The target is a PqqD family protein from Sphingomonadaceae, possibly a single domain of it. Its binding site comprised a largely hydrophobic groove between helices, an exposed strand edge, and the adjoining face of a small sheet.

Target sequence: MTNKFQRADGVFDAPLYEATVLLSVETSRYHELNDVGARVWALLDVPKSSDELVAILAAEFEVTPEDCRADIDMFLASLRHRKLIREL

Starting minibinder, 94 residues: RRRRRRRRRRRSGDRNWALTIVDREFDPDDDIDLRLIEALMKFLRRRLARKHNPDEDDTKAFSKAIKYFRDNPDDKPARKELLEIFQKLAKALQ

All structures and binding effects described here were predicted by computation, not measured in a laboratory.

The first variant combined V22R, L36K and F86I. Binder Val22 had paired backbones with target Glu32, Leu36 had touched target Val21 and Tyr30, and Phe86 had met target Leu23. The set was computed to be neutral, leaving the starting design as the current lead. Arg22 kept the pairing and Lys36 formed a salt bridge to target Glu32, but Ile86 made no lasting contact and binder Glu25 lost its salt bridge to target Arg29. Gains and losses may have cancelled.

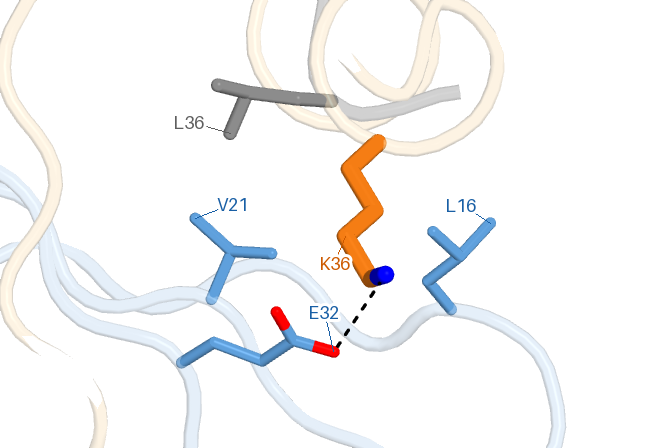
L36K beside target Leu16, Val21 and Glu32, with the old binder overlaid on the new pose, the old side chain gray, the new one orange and target residues blue. Each close-up shows one of several predicted models, with close polar atoms joined by dashes; only those that persist from model to model count as bonds in the text.

Next came A18P, I21V and D33K. The binder's Ala18 backbone had hydrogen-bonded to target Asn34, Ile21 had sat among target His31, Leu33, Phe75 and Arg82, and Asp33 had grazed target Tyr30. This variant was computed to be unfavorable and could not be placed reliably on the target. Proline lacks a backbone NH and valine is shorter than isoleucine, so either might have loosened the fit, though no mutation was isolated.

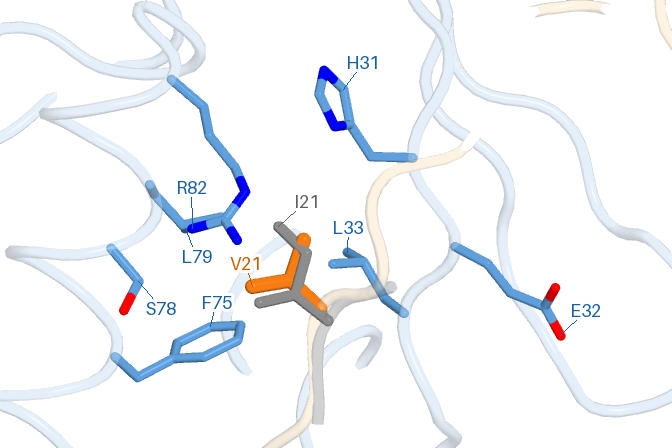
I21V near target His31, Leu33, Phe75 and Arg82.

L19F, F26W and Q87K were tried together. Binder Leu19 had occupied the groove at target Val36, Asp71, Ile72 and Phe75, Phe26 had brushed target Tyr30, and Gln87 had contacted target Val25 and Ser28. The prediction hardly moved. Phe19 additionally reached target Gly37 and Val40, and Trp26 found target Leu23, while Lys87 gave up a hydrogen bond to target Ser28. The groove apparently had room for a ring.

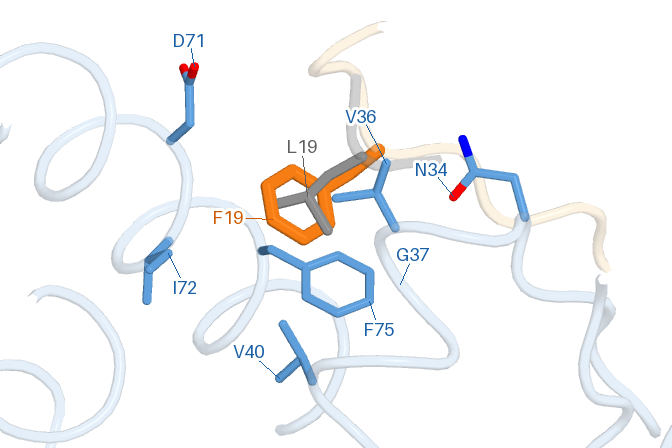
L19F among target Val36, Gly37, Val40, Ile72 and Phe75.

Another variant carried W17N, T20S and R24F. Binder Trp17 had nestled among target Val36, Leu57, Phe61, Val63, Cys68 and Ile72, hydrogen-bonding to Asp71. Binder Thr20 had paired with target Asn34, and Arg24 had engaged target Tyr30 and Glu32. The result was computed to be unfavorable, with no dependable binding geometry. Losing the large indole was a plausible cause, since asparagine could fill little of that pocket, but the other mutations may have contributed.

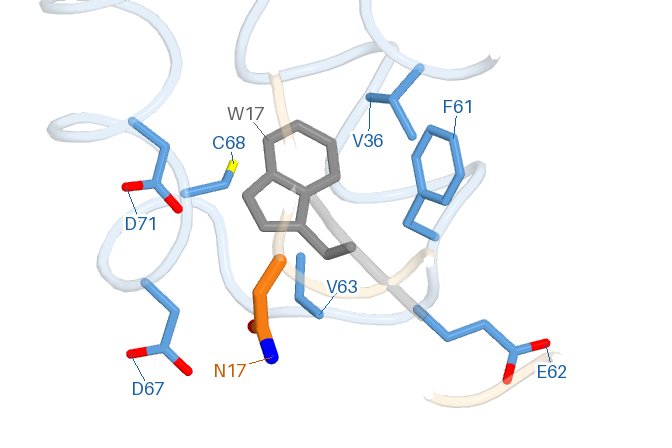
W17N near target Val36, Phe61, Val63, Cys68 and Asp71.

L40V shortened a residue of the binder's first helix that had rested on target Ala14 and Leu23. It made no appreciable computed difference. The binder shifted, bringing Val40 against target Phe12 and Leu23 and shedding polar contacts to target Tyr17 and Arg29. This face seemed to accept more than one helix placement.

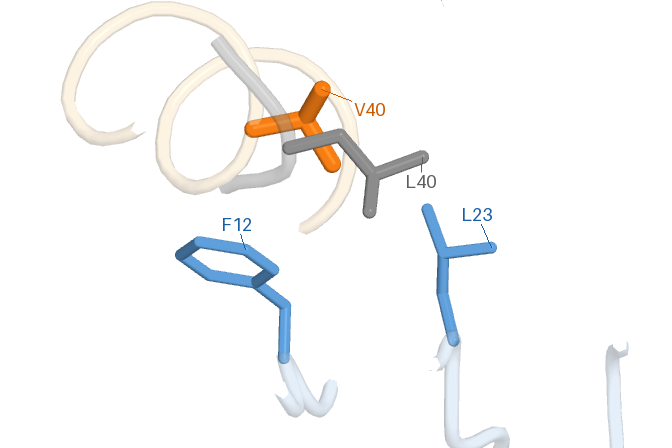
L40V with target Phe12 and Leu23, the old binder overlaid on the new pose.

R24F, L36K and A90H followed. Binder Arg24, just past the strand, had lain on target Tyr30 and formed a salt bridge with Glu32. Binder Leu36 had touched target Val21 and Tyr30, and Ala90 target Phe12. Computed to be favorable, this combination became the current lead. Phe24 kept the backbone bond to target Tyr30 and spread across Val21, His31 and Glu32. Binder Lys36 took over the salt bridge, and His90 met target Leu23. The ring and the lysine may have complemented each other, one covering the sheet while the other satisfied the acid.

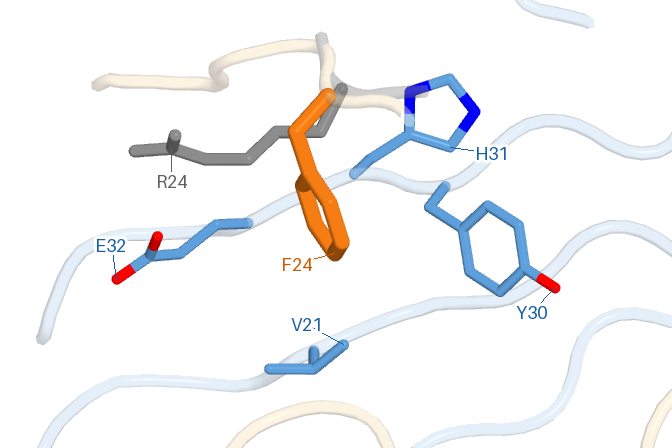
R24F against target Val21, Tyr30, His31 and Glu32.

On that lead, R9H altered a binder tail residue with no stable partner, and L44H a first-helix residue touching target Phe12. The pair was computed to be about even with the lead and was not kept. His9 hydrogen-bonded to target Glu62, and His44 to the backbone of target Asp13 while staying on Phe12. Such bonds may only have repaid the cost of displacing water.

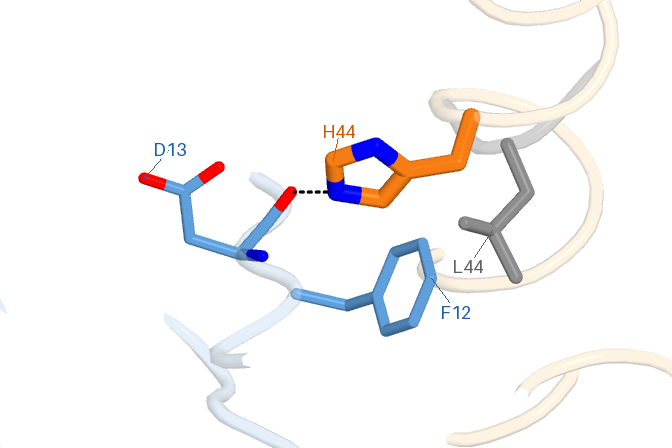
L44H beside target Phe12 and Asp13.

I21L reshaped the binder strand residue lying against target His31, Leu33, Phe75 and Arg82. Predicted binding was essentially unchanged. Leucine traded target His31 for Ser78 and Leu79, suggesting that either aliphatic shape suited this patch.

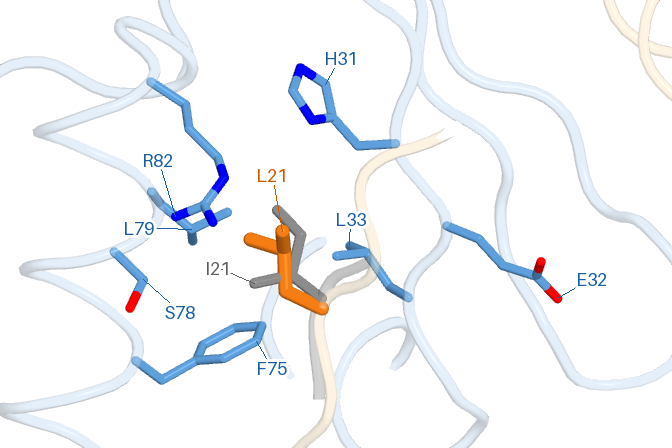
I21L among target His31, Leu33, Phe75, Ser78, Leu79 and Arg82.

L44A trimmed the binder leucine that touched target Phe12. It was computed to be strongly favorable and was carried forward. Alanine still reached that ring, while binder Leu40 gained target Phe12 and Asp13, and binder Ile37 gained target Tyr30. Since the bulky histidine had brought no benefit here, a small side chain probably let the helix settle better against the sheet.

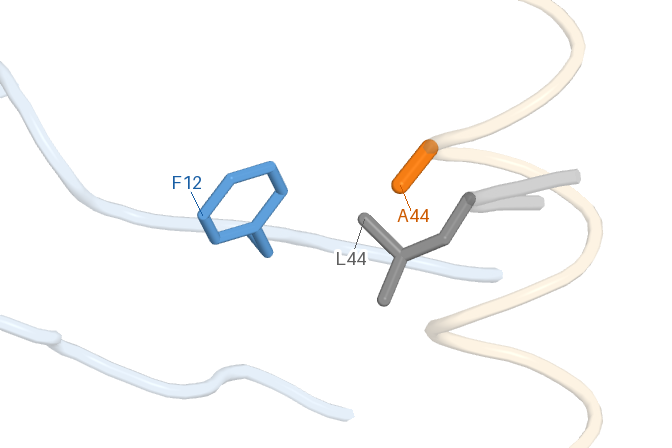
L44A next to target Phe12.

F24R and F43K replaced two binder rings, Phe24 on target Val21, Tyr30 and His31, and Phe43 on target Ala14 and Pro15. Together they were computed to be strongly unfavorable. Arg24 and Lys43 formed salt bridges to target Glu32 and Asp13, respectively, but binder Ile37 and Leu40 came away from target Tyr30. Exposed charge pairs seemed a poor substitute for hydrophobic coverage.

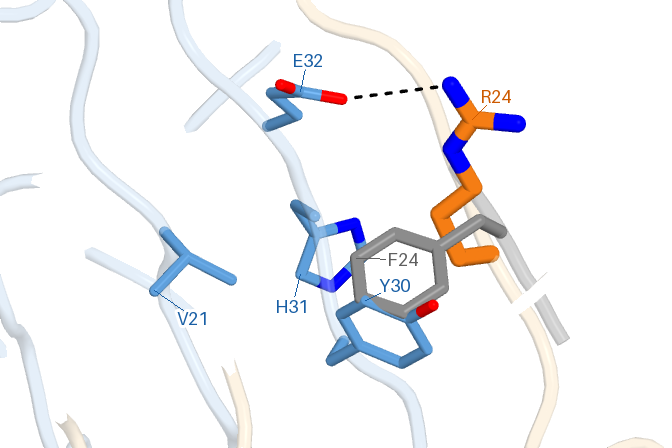
F24R with target Val21, Tyr30, His31 and Glu32.

L19P and T20S changed the binder loop where Leu19 lay in the groove and Thr20 paired with target Asn34. The computed effect was neutral, and the lead stood. Pro19 retained target Val36 and Phe75 but lost Asp71 and Ile72. Binder Ser20 added a hydrogen bond to target Asn34, which may have compensated.

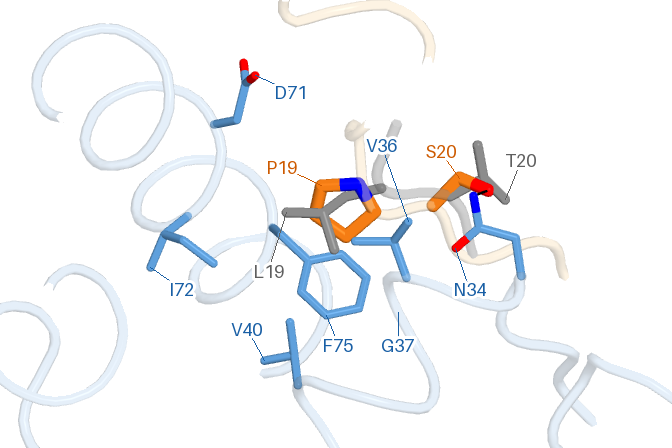
L19P and T20S near target Asn34, Val36, Asp71, Ile72 and Phe75.

R3K exchanged basic residues in the binder's tail, where arginine had no persistent contact. Little changed in the prediction, presumably because lysine found no partner either.

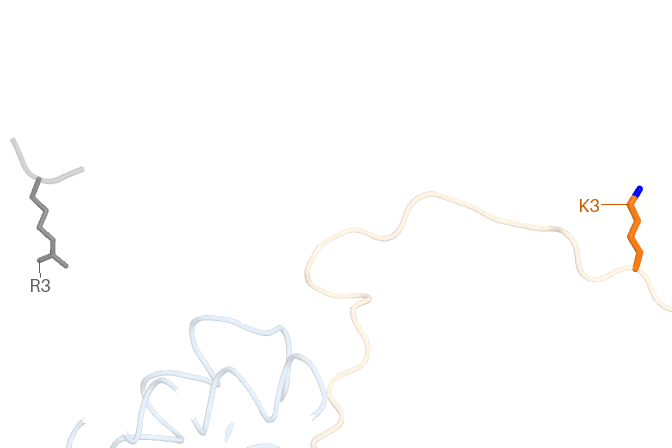
R3K, the old binder overlaid on the new pose, with no target residue near enough to draw.

A39V was paired with F86I. Binder Ala39 had only skimmed target Ala14 and Pro15, while Phe86, in the third helix, had touched target Phe12 and Leu23. The variant was computed to be favorable and became the current lead. In a shifted pose, Val39 pressed against target Ala14 and Val21, Ile86 just reached target Tyr30, and binder Asp33 hydrogen-bonded to target Tyr17. Valine may have filled a gap as the smaller isoleucine allowed movement, but their contributions were not separated.

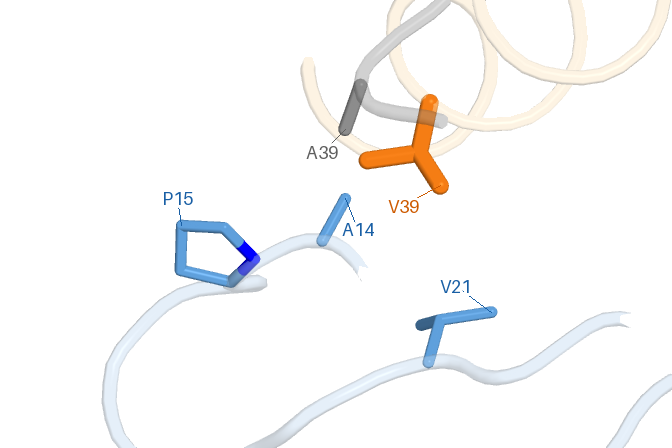
A39V beside target Ala14, Pro15 and Val21.

L19P was then tried alone, replacing the binder leucine that contacted target Val36, Asp71, Ile72 and Phe75. It was computed to be strongly unfavorable. Proline again lost target Asp71 and Ile72, and binder Asp33 parted from target Tyr17. An underfilled groove was the likely cost. The earlier tolerance of proline could have reflected either the accompanying T20S or the different lead.

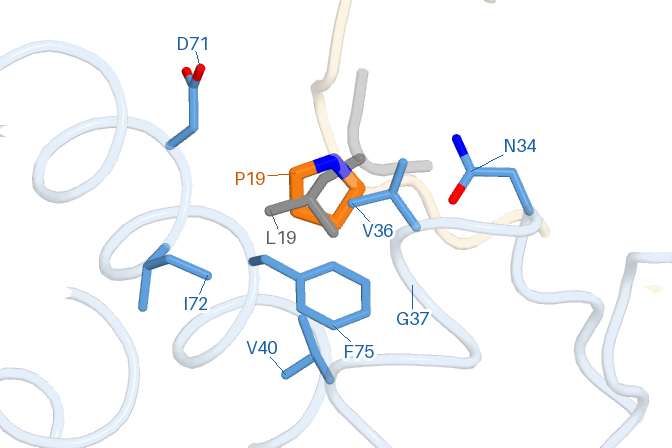
L19P among target Val36, Asp71, Ile72 and Phe75.

R2P replaced a binder tail arginine that made no regular contact. Computed binding stayed level, consistent with the proline also remaining unengaged.

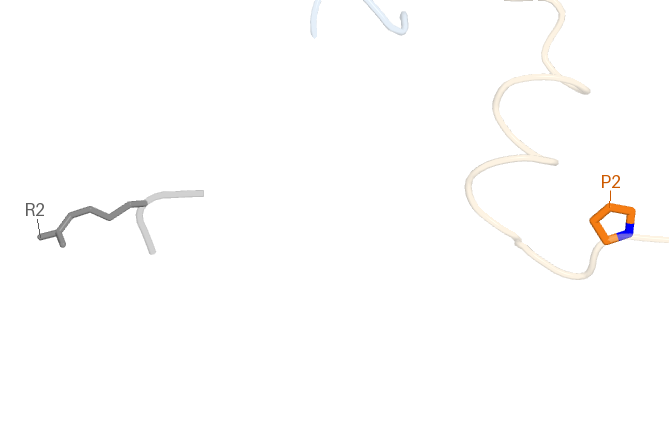
R2P, the old binder overlaid on the new pose, with no target residue in drawing range.

R7N, V22R and M41I came as a set. Of the binder residues replaced, only Val22 had consistently touched the target, pairing with and leaning on its Glu32. The outcome was computed to be strongly unfavorable. Arg22 preserved the backbone bond, but binder Lys36 lost its salt bridge to target Glu32, and binder Arg47 its hydrogen bonds to target Val25 and Ser28. The added charge might have disturbed the lysine, yet the two had coexisted in the first variant, so the cause remained uncertain.

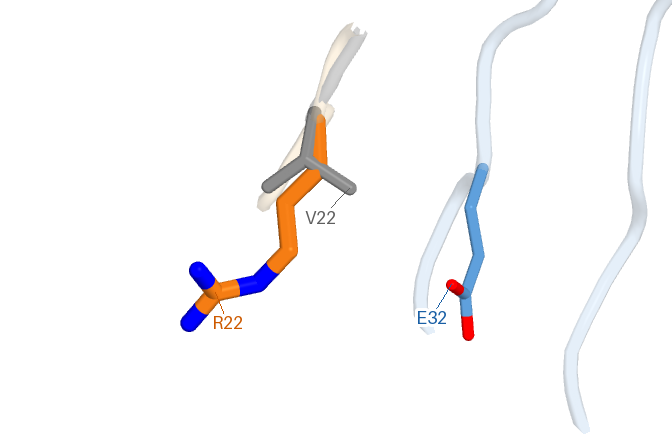
V22R next to target Glu32.

In the variant with R7L, F24Y and R46F, binder Arg7 had been free of stable contacts, Phe24 had covered target Val21, Tyr30, His31 and Glu32, and Arg46 had rested on target Phe12. These mutations were computed to be strongly unfavorable. Tyr24 held only target Tyr30, and neither Leu7 nor Phe46 engaged. A poorly accommodated hydroxyl, the lost contact with target Phe12, or both could have been responsible.

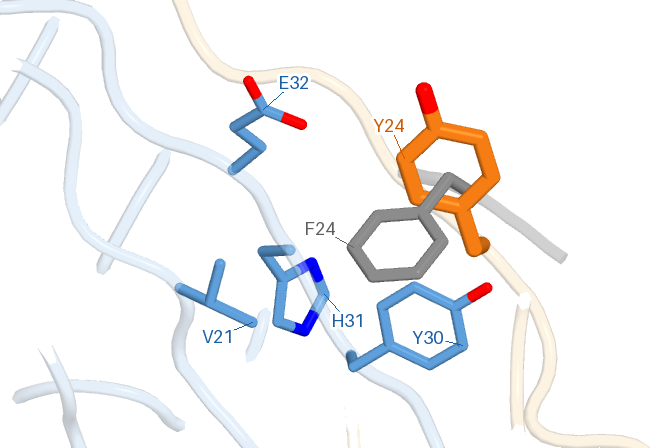
F24Y near target Val21, Tyr30, His31 and Glu32.

The best design overall carried R24F, L36K, A39V, L44A, F86I and A90H, and was computed to be far more favorable than the start.

Final sequence: RRRRRRRRRRRSGDRNWALTIVDFEFDPDDDIDLRKIEVLMKFARRRLARKHNPDEDDTKAFSKAIKYFRDNPDDKPARKELLEIIQKLHKALQ

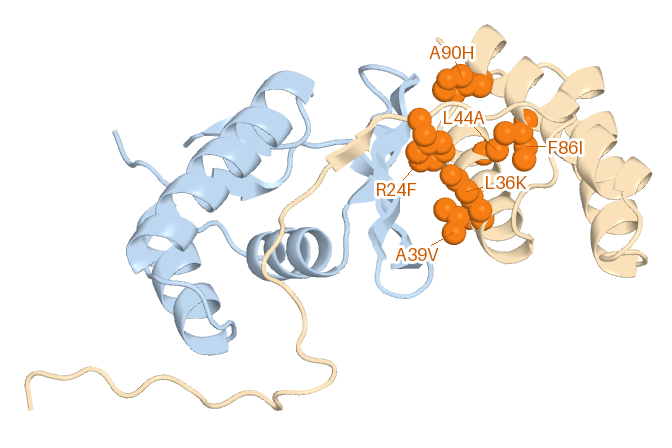
The whole final complex, with the target pale blue, the binder pale orange and side chains that differ from the start as orange spheres.

For this target, the predictions favored a binder that filled the helical groove with tryptophan at 17, leucine or phenylalanine at 19, and isoleucine or leucine at 21. The backbone at binder positions 20, 22 and 24 paired with target Asn34, Glu32 and Tyr30. Across the sheet, they favored binder phenylalanines at 24 and 43, lysine at 36 facing target Glu32, valine at 39, and a small residue at 44 beside target Phe12. Only the gain from alanine at 44 was isolated.

Proline alone at binder position 19 was disfavored, as were combinations that removed Trp17, put charges in place of both phenylalanines, or paired tyrosine at 24 with loss of Arg46. Mutations at the tip of the tail made no predicted difference, and extra polar contacts did not by themselves signal improvement.